Designing a minibinder against a FeoA-like protein from Magnetospirillum

A surface that mixes leucines and alanines with glutamates and arginines poses a chemical problem: a binder must shield the nonpolar groups from water without stranding the charges beside them. The target here, a ferrous iron transporter FeoA-like domain-containing protein from Magnetospirillum, presented such a surface. Every structure and every verdict on binding below was computed, and none was measured.

Target sequence: MTSLTPDLIQSRRSNQTVRAMPLAQAKIGNVLRVVALRGGGKEIEELAAAGFTPGRLCVVLSLLPGGATLIGLDERRLAIGSNVAAEIWVRLVAG

Starting binder, 78 residues: QILAILIILELLGFAPPNIEFIFIFSDKKEKKIFLKGAIRDKKEYKKTLSKKEIKILIKRFDKVLRKNFGDYKEILAQ

Modelled complex:
């Protein structure tokens, strides 16, 4: 009871979120949680079908030619182009 | 870093068959740049992988590459 003031509760809901960044800015070795996928094109549907959805954990395994990002997602390896990666919002989990 | 796609394909050759490789690009130009950049320098393959290993990898991944890139052999022959 004494540890739950209105300020702390409000601050927790509005300001505790770790900053999100575009996947295109992630570095090799980053462990990431998916925050949001912008747009509604085929690329986003393919990502969702592959299990790349908000709340999932993934790892940046490599940076690839042309600015593509290689993502490890369980038993899947996703090579995501820079234009698509710029529309994906993630946050660091470990570190 | 240029050999990243062949390293990934090599890992597929040593991993269980249920490892899925999915390629997601919004632009055919990005697909081309990725494919050519990853496999452009065949001499680096020889330093990293034997001729036998390269042959096995190409045969093994032909279906995956065709599905994702179409006539990828024509692109690589340039």
């Amino acid at each position: 009871m004494t540890s739950l003031t209105p300020d702390l509760i409000q601050s927790r809901r509005s300001n505790q979120t770790v900053r999100a960044m575009p996947l295109a800015q992630a570095k090799i070795g980053n462990v990431l949680r998916v925050v949001a996928l912008r747009g509604g094109g085929k690329e986003i549907e393919e990502l969702a079908a592959a299990g790349f959805t908000p709340g999932r954990l993934c790892v940046v395994l490599s940076l690839l030619p042309g600015g593509a990002t290689l993502i490890g997602l369980d038993e899947r390896r996703l090579a995501i182009g820079s234009n698509v990666a710029a529309e994906i919002w993630v946050r660091l989990v470990a570190g | 870093q240029i050999l990243a796609i062949l390293i990934i394909l090599e890992l597929l050759g040593f991993a269980p068959p249920n490892i899925e490789f999915i390629f997601i690009f919004s632009d055919k130009k990005e697909k081309k740049i990725f494919l050519k950049g990853a496999i452009r320098d065949k001499k680096e393959y020889k330093k990293t992988l034997s001729k036998k290993e390269i042959k096995i990898l190409i045969k093994r991944f032909d279906k995956v590459l065709r599905k994702n890139f179409g006539d990828y052999k024509e692109i690589l022959a340039q």

Each design made three replacements in the best design so far and was compared with it. That was initially the starting binder, which could not be placed on the target with confidence. Residues named below with numbers up to 34 belong to the binder, and those with higher numbers to the target.

1. The replacements I19E, S26T and F34H were predicted to weaken binding. They put a charge in one binder loop, added a methyl group in another, and made a ring in the second helix more polar. Neither binder had a reliable position on the target, so contacts could not explain the difference.

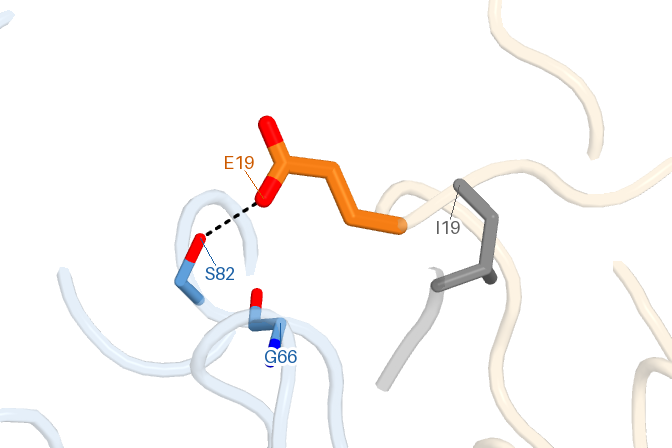
I19E near target Gly66 and Ser82, with the old binder laid onto the new pose; in the close-ups, old side chains are gray, new ones orange and target residues blue. Throughout, dashed lines are the polar contacts of just the one model drawn; the text follows the consensus of the predictions, so the two can differ.

2. With I22V, F25R and E30N, the design came out behind in the prediction. A strand side chain shrank, a loop traded an aromatic ring for a positive charge, and the second helix lost a negative charge. The binding position stayed uncertain.

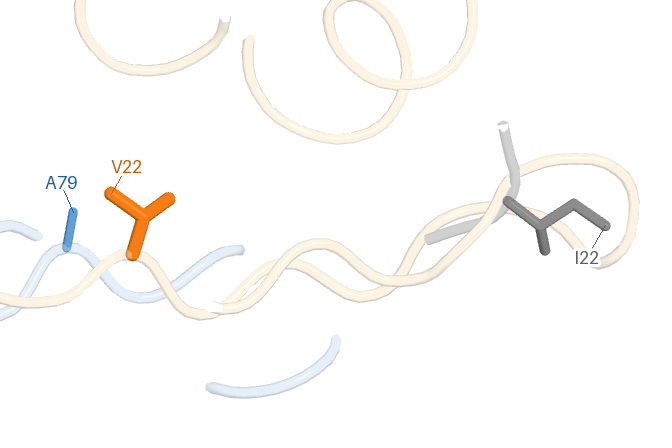
I22V and target Ala79, with the old binder laid onto the new pose.

3. Changing three consecutive strand residues, I22V, F23V and I24F, weakened predicted binding. All three stayed hydrophobic, with bulk shifted toward position 24, but this rearrangement produced no trustworthy interface.

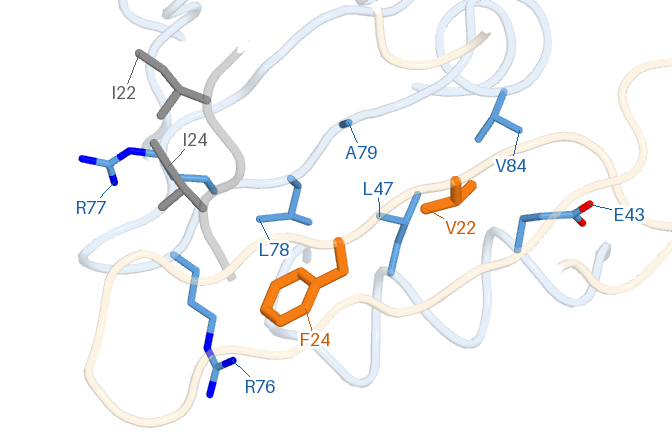
I24F and I22V near target Glu43, Leu47, Leu78 and Val84, with the old binder laid onto the new pose.

4. I8Q, I33F and F34I put the design behind in the prediction. The first helix gained a polar amide, while neighboring isoleucine and phenylalanine residues swapped places in the second. There were again no dependable contacts to interpret.

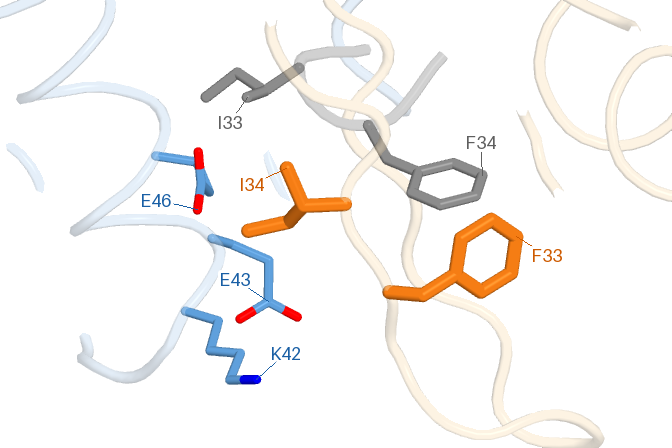
F34I and I33F near target Lys42, Glu43 and Glu46, with the old binder laid onto the new pose.

5. The strand replacements E20P, F21K and I22M were predicted to weaken binding. Proline lacks the backbone NH that strands use to pair, which may have mattered, but with both binders' placement in doubt the cause stayed open. The starting binder remained the best design so far.

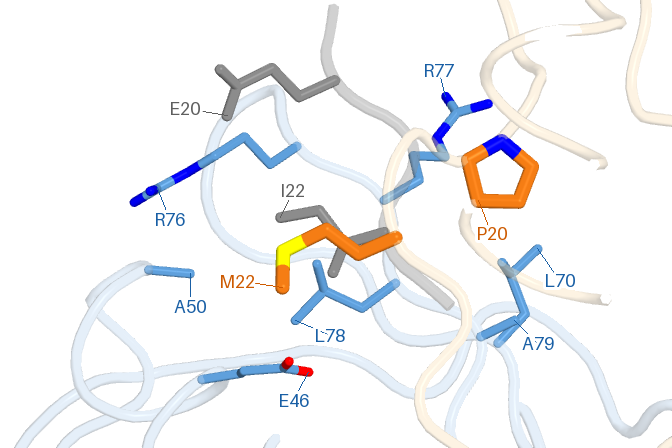
I22M and E20P near target Ala50, Arg76, Arg77 and Ala79.

6. A4P, I5F and N18S, all in loops, were predicted to strengthen binding greatly, and all were carried forward. The binder now had a well-defined position. Pro4 rested against the target's Pro65, Phe5 covered Leu64 and Pro65, and Ser18 only grazed Glu75. Proline restrains a loop and phenylalanine offers a broad nonpolar face, so the pair plausibly suited this hydrophobic patch, although no replacement could be credited alone.

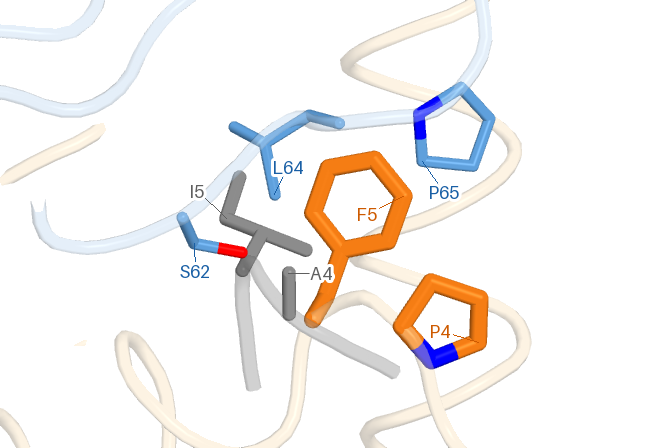
A4P and I5F beside target Ser62, Leu64 and Pro65.

7. The design carrying L11A, F21Y and I24L came out behind in the prediction. Leu11 had lain against the target's Arg77, a contact the shorter alanine lost, while Tyr21 still reached that arginine. Leu24 kept the backbone hydrogen bonds to Ala79 and Gly81 and touched Glu43, Glu46 and Leu47, but no longer met Val84. Pro4 and Phe5 also left their patch, and new contacts from Gln1, Ile2 and Ile22 apparently did not compensate.

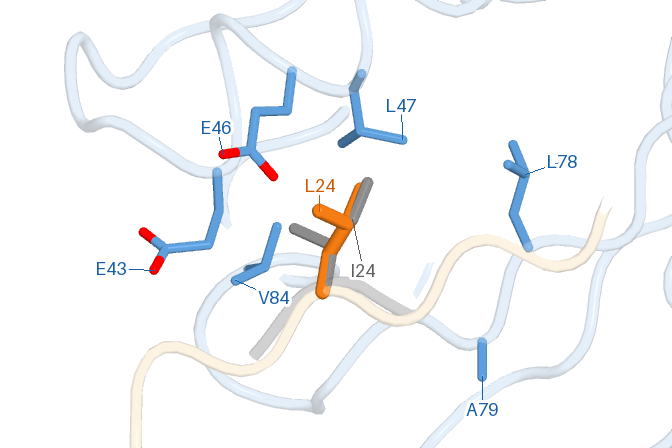
I24L among target Glu43, Glu46, Leu47 and Val84.

8. Predicted binding weakened sharply with P4R, S26R and E30L. Ser26 had touched the target's Glu43, and Arg26 formed salt bridges with both Glu43 and Glu87. However, Arg4 lost the Pro65 contact, and Leu30 could not make Glu30's hydrogen bonds to the side chain and backbone of Ser82. The binder shifted, and Phe5, Ile7 and Ile8 lost contacts with target leucines. The new charge pairs seemingly counted for less than these losses.

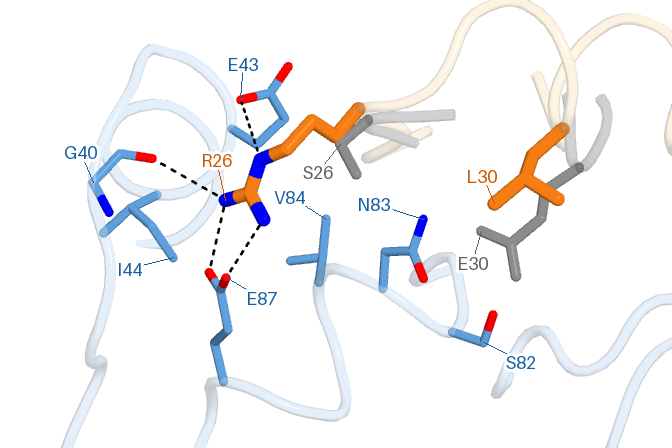
S26R and E30L near target Glu43, Ser82, Asn83 and Glu87.

9. I2P, L6I and G13V came out ahead in the prediction, and this became the best design so far. None of these positions held a steady contact with the target before or after, though the binder's Ile33 newly reached Pro65. Proline in the opening loop and valine in place of a flexible helix glycine may have steadied the binder, but the contacts did not establish a cause.

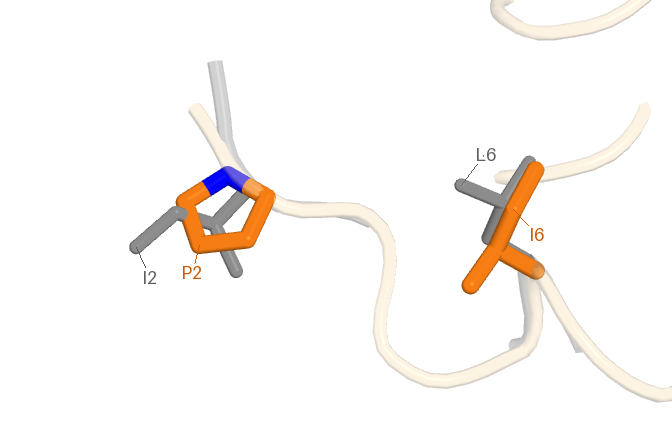
I2P and L6I, with no target residue close enough to be drawn.

10. S18D, F21I and F23Y were predicted to weaken binding greatly. Asp18 lost serine's light touch on the target's Glu75, perhaps because like charges repel. Ile21 and Tyr23 kept their predecessors' partners, Arg77 and Ala79, yet Pro4, Phe5 and Ile7 lost contacts with Pro65, Leu64 and Leu61. The modelled damage thus extended well beyond the replaced residues.

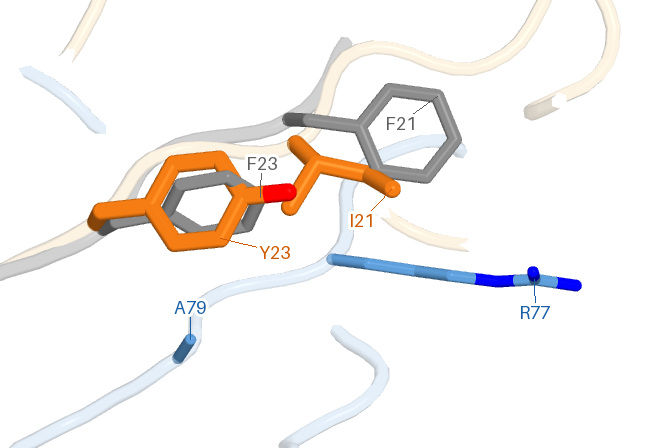
F23Y and F21I beside target Arg77 and Ala79.

11. E20D, I24Y and F34L left the design far behind in the prediction. Asp20 preserved the backbone hydrogen bonds to the target's Glu75 and Arg77. Tyr24 also kept its backbone bonds, but exchanged Val84 for Ile80, while Leu34 touched Pro65 instead of spanning Leu64 and Ala79 as phenylalanine had. Despite some gains elsewhere, Phe5 and Ile7 lost leucine contacts. Intact strand pairing was evidently not enough.

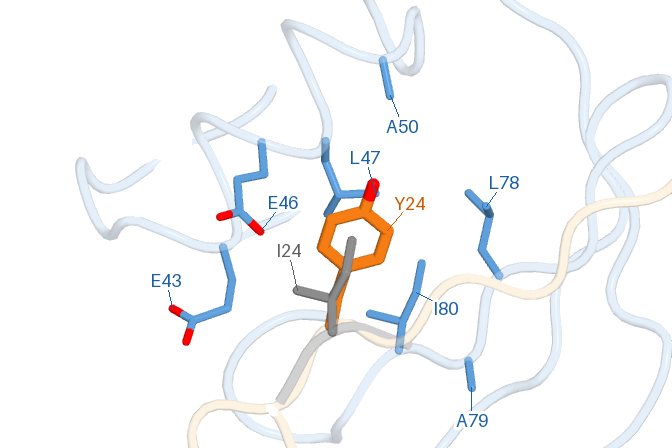
I24Y among target Glu43, Glu46, Leu47 and Ile80.

12. With L11G, F23Y and F34H, predicted binding became much weaker, and the binder could no longer be placed reliably. Glycine removed the side chain that had met the target's Arg77. The other two replacements added polarity to rings that had lain against Ala79 and, for Phe34, Leu64. Burying polar groups without partners is costly, which may have contributed.

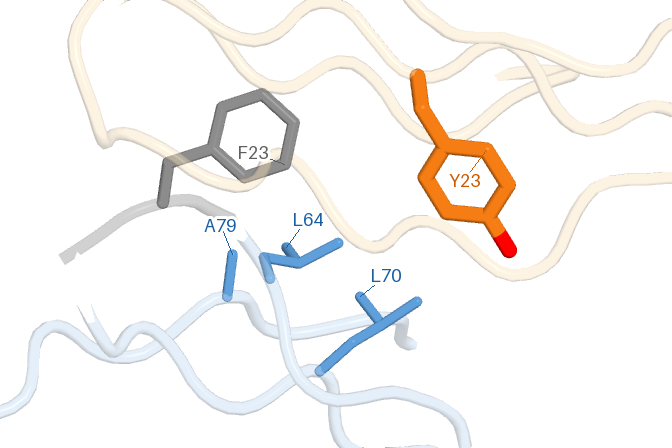
F23Y near target Leu64, Leu70 and Ala79, with the variant laid onto the earlier design's pose.

13. The combination of P4L, F25N and E30R came out far behind in the prediction, with no dependable binding position. It removed the proline that met the target's Pro65, the ring that covered Ala68 and Gly81, and the carboxylate that hydrogen-bonded to Ser82. Arginine is a donor and cannot take over an acceptor's role, but any of the three changes could have been responsible.

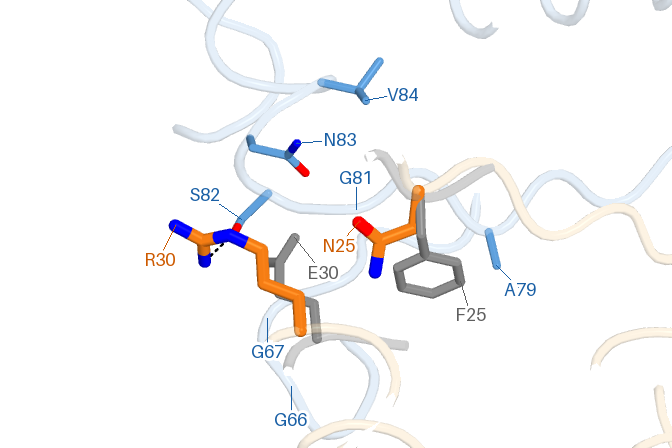
E30R and F25N near target Gly66, Gly81, Ser82 and Asn83.

14. I8E, I19V and E30H were predicted to weaken binding severely, leaving the placement uncertain. A charge replaced the isoleucine against the target's Leu70, and a shorter side chain replaced the one along Glu75 and Arg77. Histidine, like leucine and arginine before it, may have been a poor substitute for Glu30 at Ser82.

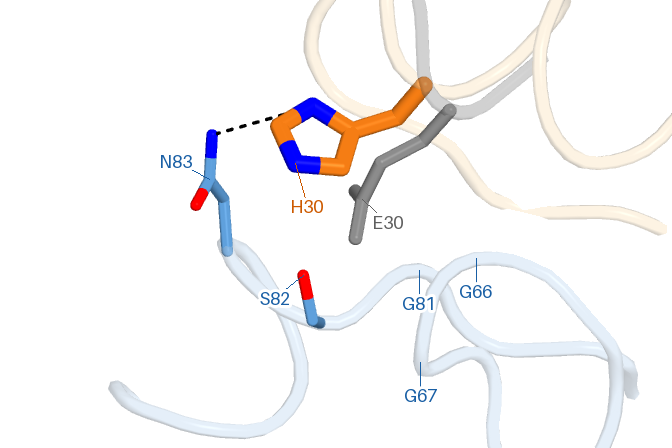
E30H near target Gly81, Ser82 and Asn83.

15. F5M, L11V and F23R weakened predicted binding by a wide margin. Flexible Met5 held neither of phenylalanine's partners, the target's Leu64 and Pro65, although Val11 still reached Arg77. Arg23 merely brushed Glu46 and Ala79, where Phe23 had sat firmly on the alanine, and Ile7 and Phe34 each lost a contact. The pattern suggested that the two rings supplied useful nonpolar surface.

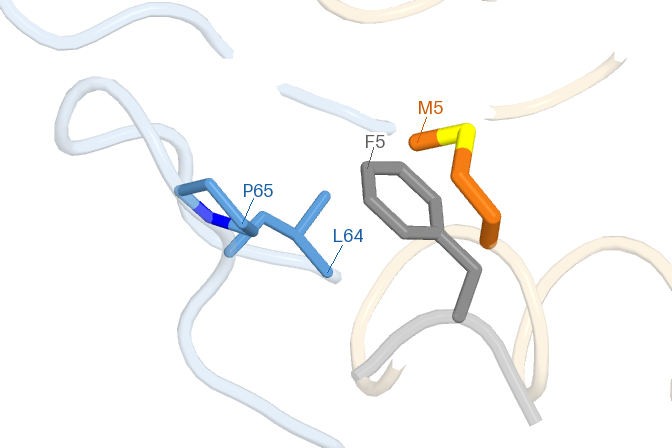
F5M beside target Leu64 and Pro65.

16. The design with I7W, I8W and F25N fell far behind in the prediction. Trp7 met the target's Ser62 instead of Leu61 and Leu70, and Trp8 met Leu64 and Pro65 instead of Leu70. Pro4 and Phe5 lost that patch, possibly crowded out by the larger rings. Asn25 only skimmed Glu43 and Gly81, losing Ala68. New contacts from Leu11, Ile22 and Phe34 did not appear to offset this.

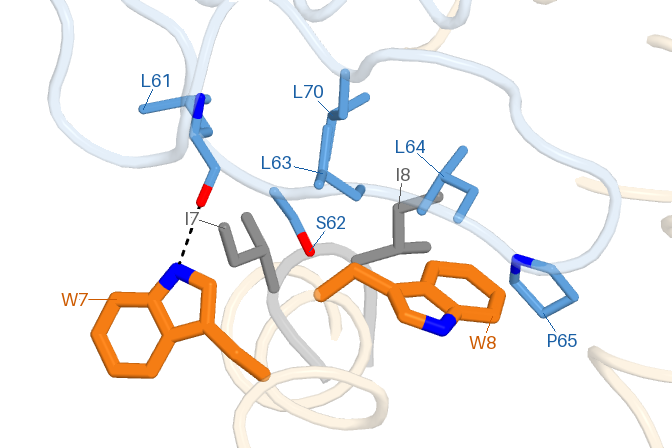
I8W and I7W near target Leu61, Ser62, Leu64, Pro65 and Leu70, with the old binder laid onto the new pose.

17. I8K, F23Y and I24V were predicted to weaken binding greatly, and no reliable complex emerged. Lysine, like glutamate earlier, put a charge where Ile8 had met the target's Leu70. Tyrosine added a hydroxyl to the ring at Ala79, and valine shortened the side chain that had reached Leu47 and Val84. Each could have spoiled a nonpolar fit.

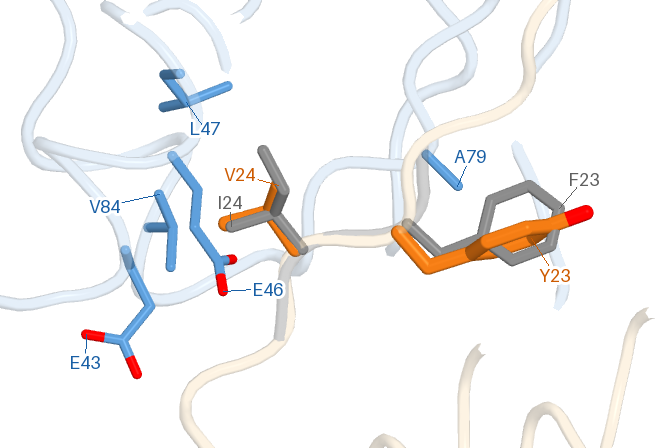
I24V and F23Y near target Glu43, Leu47, Ala79 and Val84.

18. With E20Y, F23Y and F25W, the design came out far behind in the prediction and lacked a credible position. Glu20 had bound the target through its backbone, so the contacts said little about tyrosine there. Tryptophan may have been too large for Phe25's place over Ala68 and Gly81. Every design containing F23Y fared much worse in the prediction, though that replacement was never tested alone.

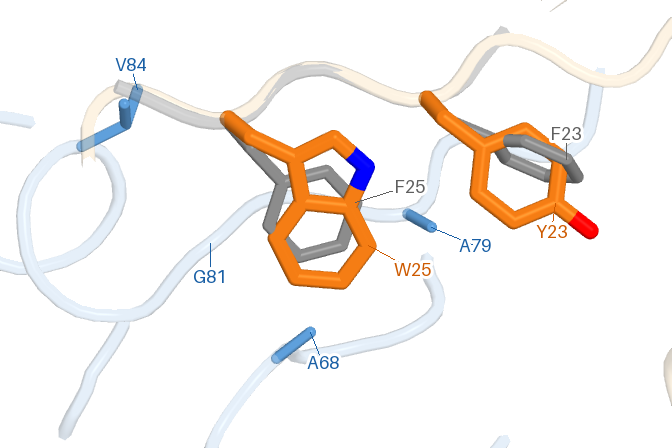
F25W and F23Y near target Ala68, Ala79, Gly81 and Val84.

The best overall was design 9, which combined A4P, I5F and N18S with I2P, L6I and G13V. It came out far ahead of the starting binder in the prediction, with a confidently modelled interface.

Final sequence: QPLPFIIILELLVFAPPSIEFIFIFSDKKEKKIFLKGAIRDKKEYKKTLSKKEIKILIKRFDKVLRKNFGDYKEILAQ

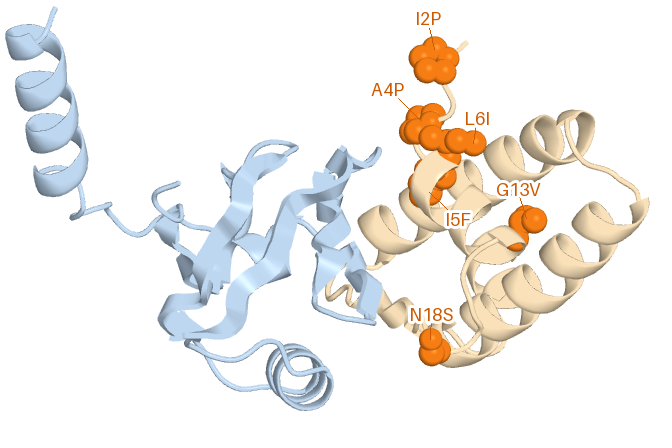
The whole final complex, with the target pale blue, the binder pale orange and side chains that differ from the start as orange spheres.

The predictions favored a binder strand paired with the target's backbone: Glu20 with Glu75 and Arg77, Ile22 with Arg77 and Ala79, and Ile24 with Ala79 and Gly81. Around it they favored closely fitting hydrophobic side chains. These were Ile22 at Ala50 and Arg76, Ile24 among Glu43, Glu46, Leu47 and Val84, and phenylalanines at 23, 25 and 34 over Ala79, Ala68, Gly81 and Leu64. Leu11, Ile19 and Phe21 flanked Arg77.

Beside the strand, the favored arrangement had the rings of Pro4 and Phe5 on the target's Leu64–Pro65 patch, Ile33 at Pro65 and Gly66, and medium-sized aliphatic residues at 7 and 8 against Leu61 and Leu70. Glu30 supplied a hydrogen-bond acceptor at Ser82.

The predictions disfavored designs with charge or tryptophan at 8, tryptophan at 7, added polarity at 23, 25 or 34, a smaller residue at 11, or a substitute for Pro4, Phe5, Ile24 or Glu30. They also argued against gaining salt bridges at the expense of existing contacts. Because replacements always came in threes, these preferences remained inferences about individual positions.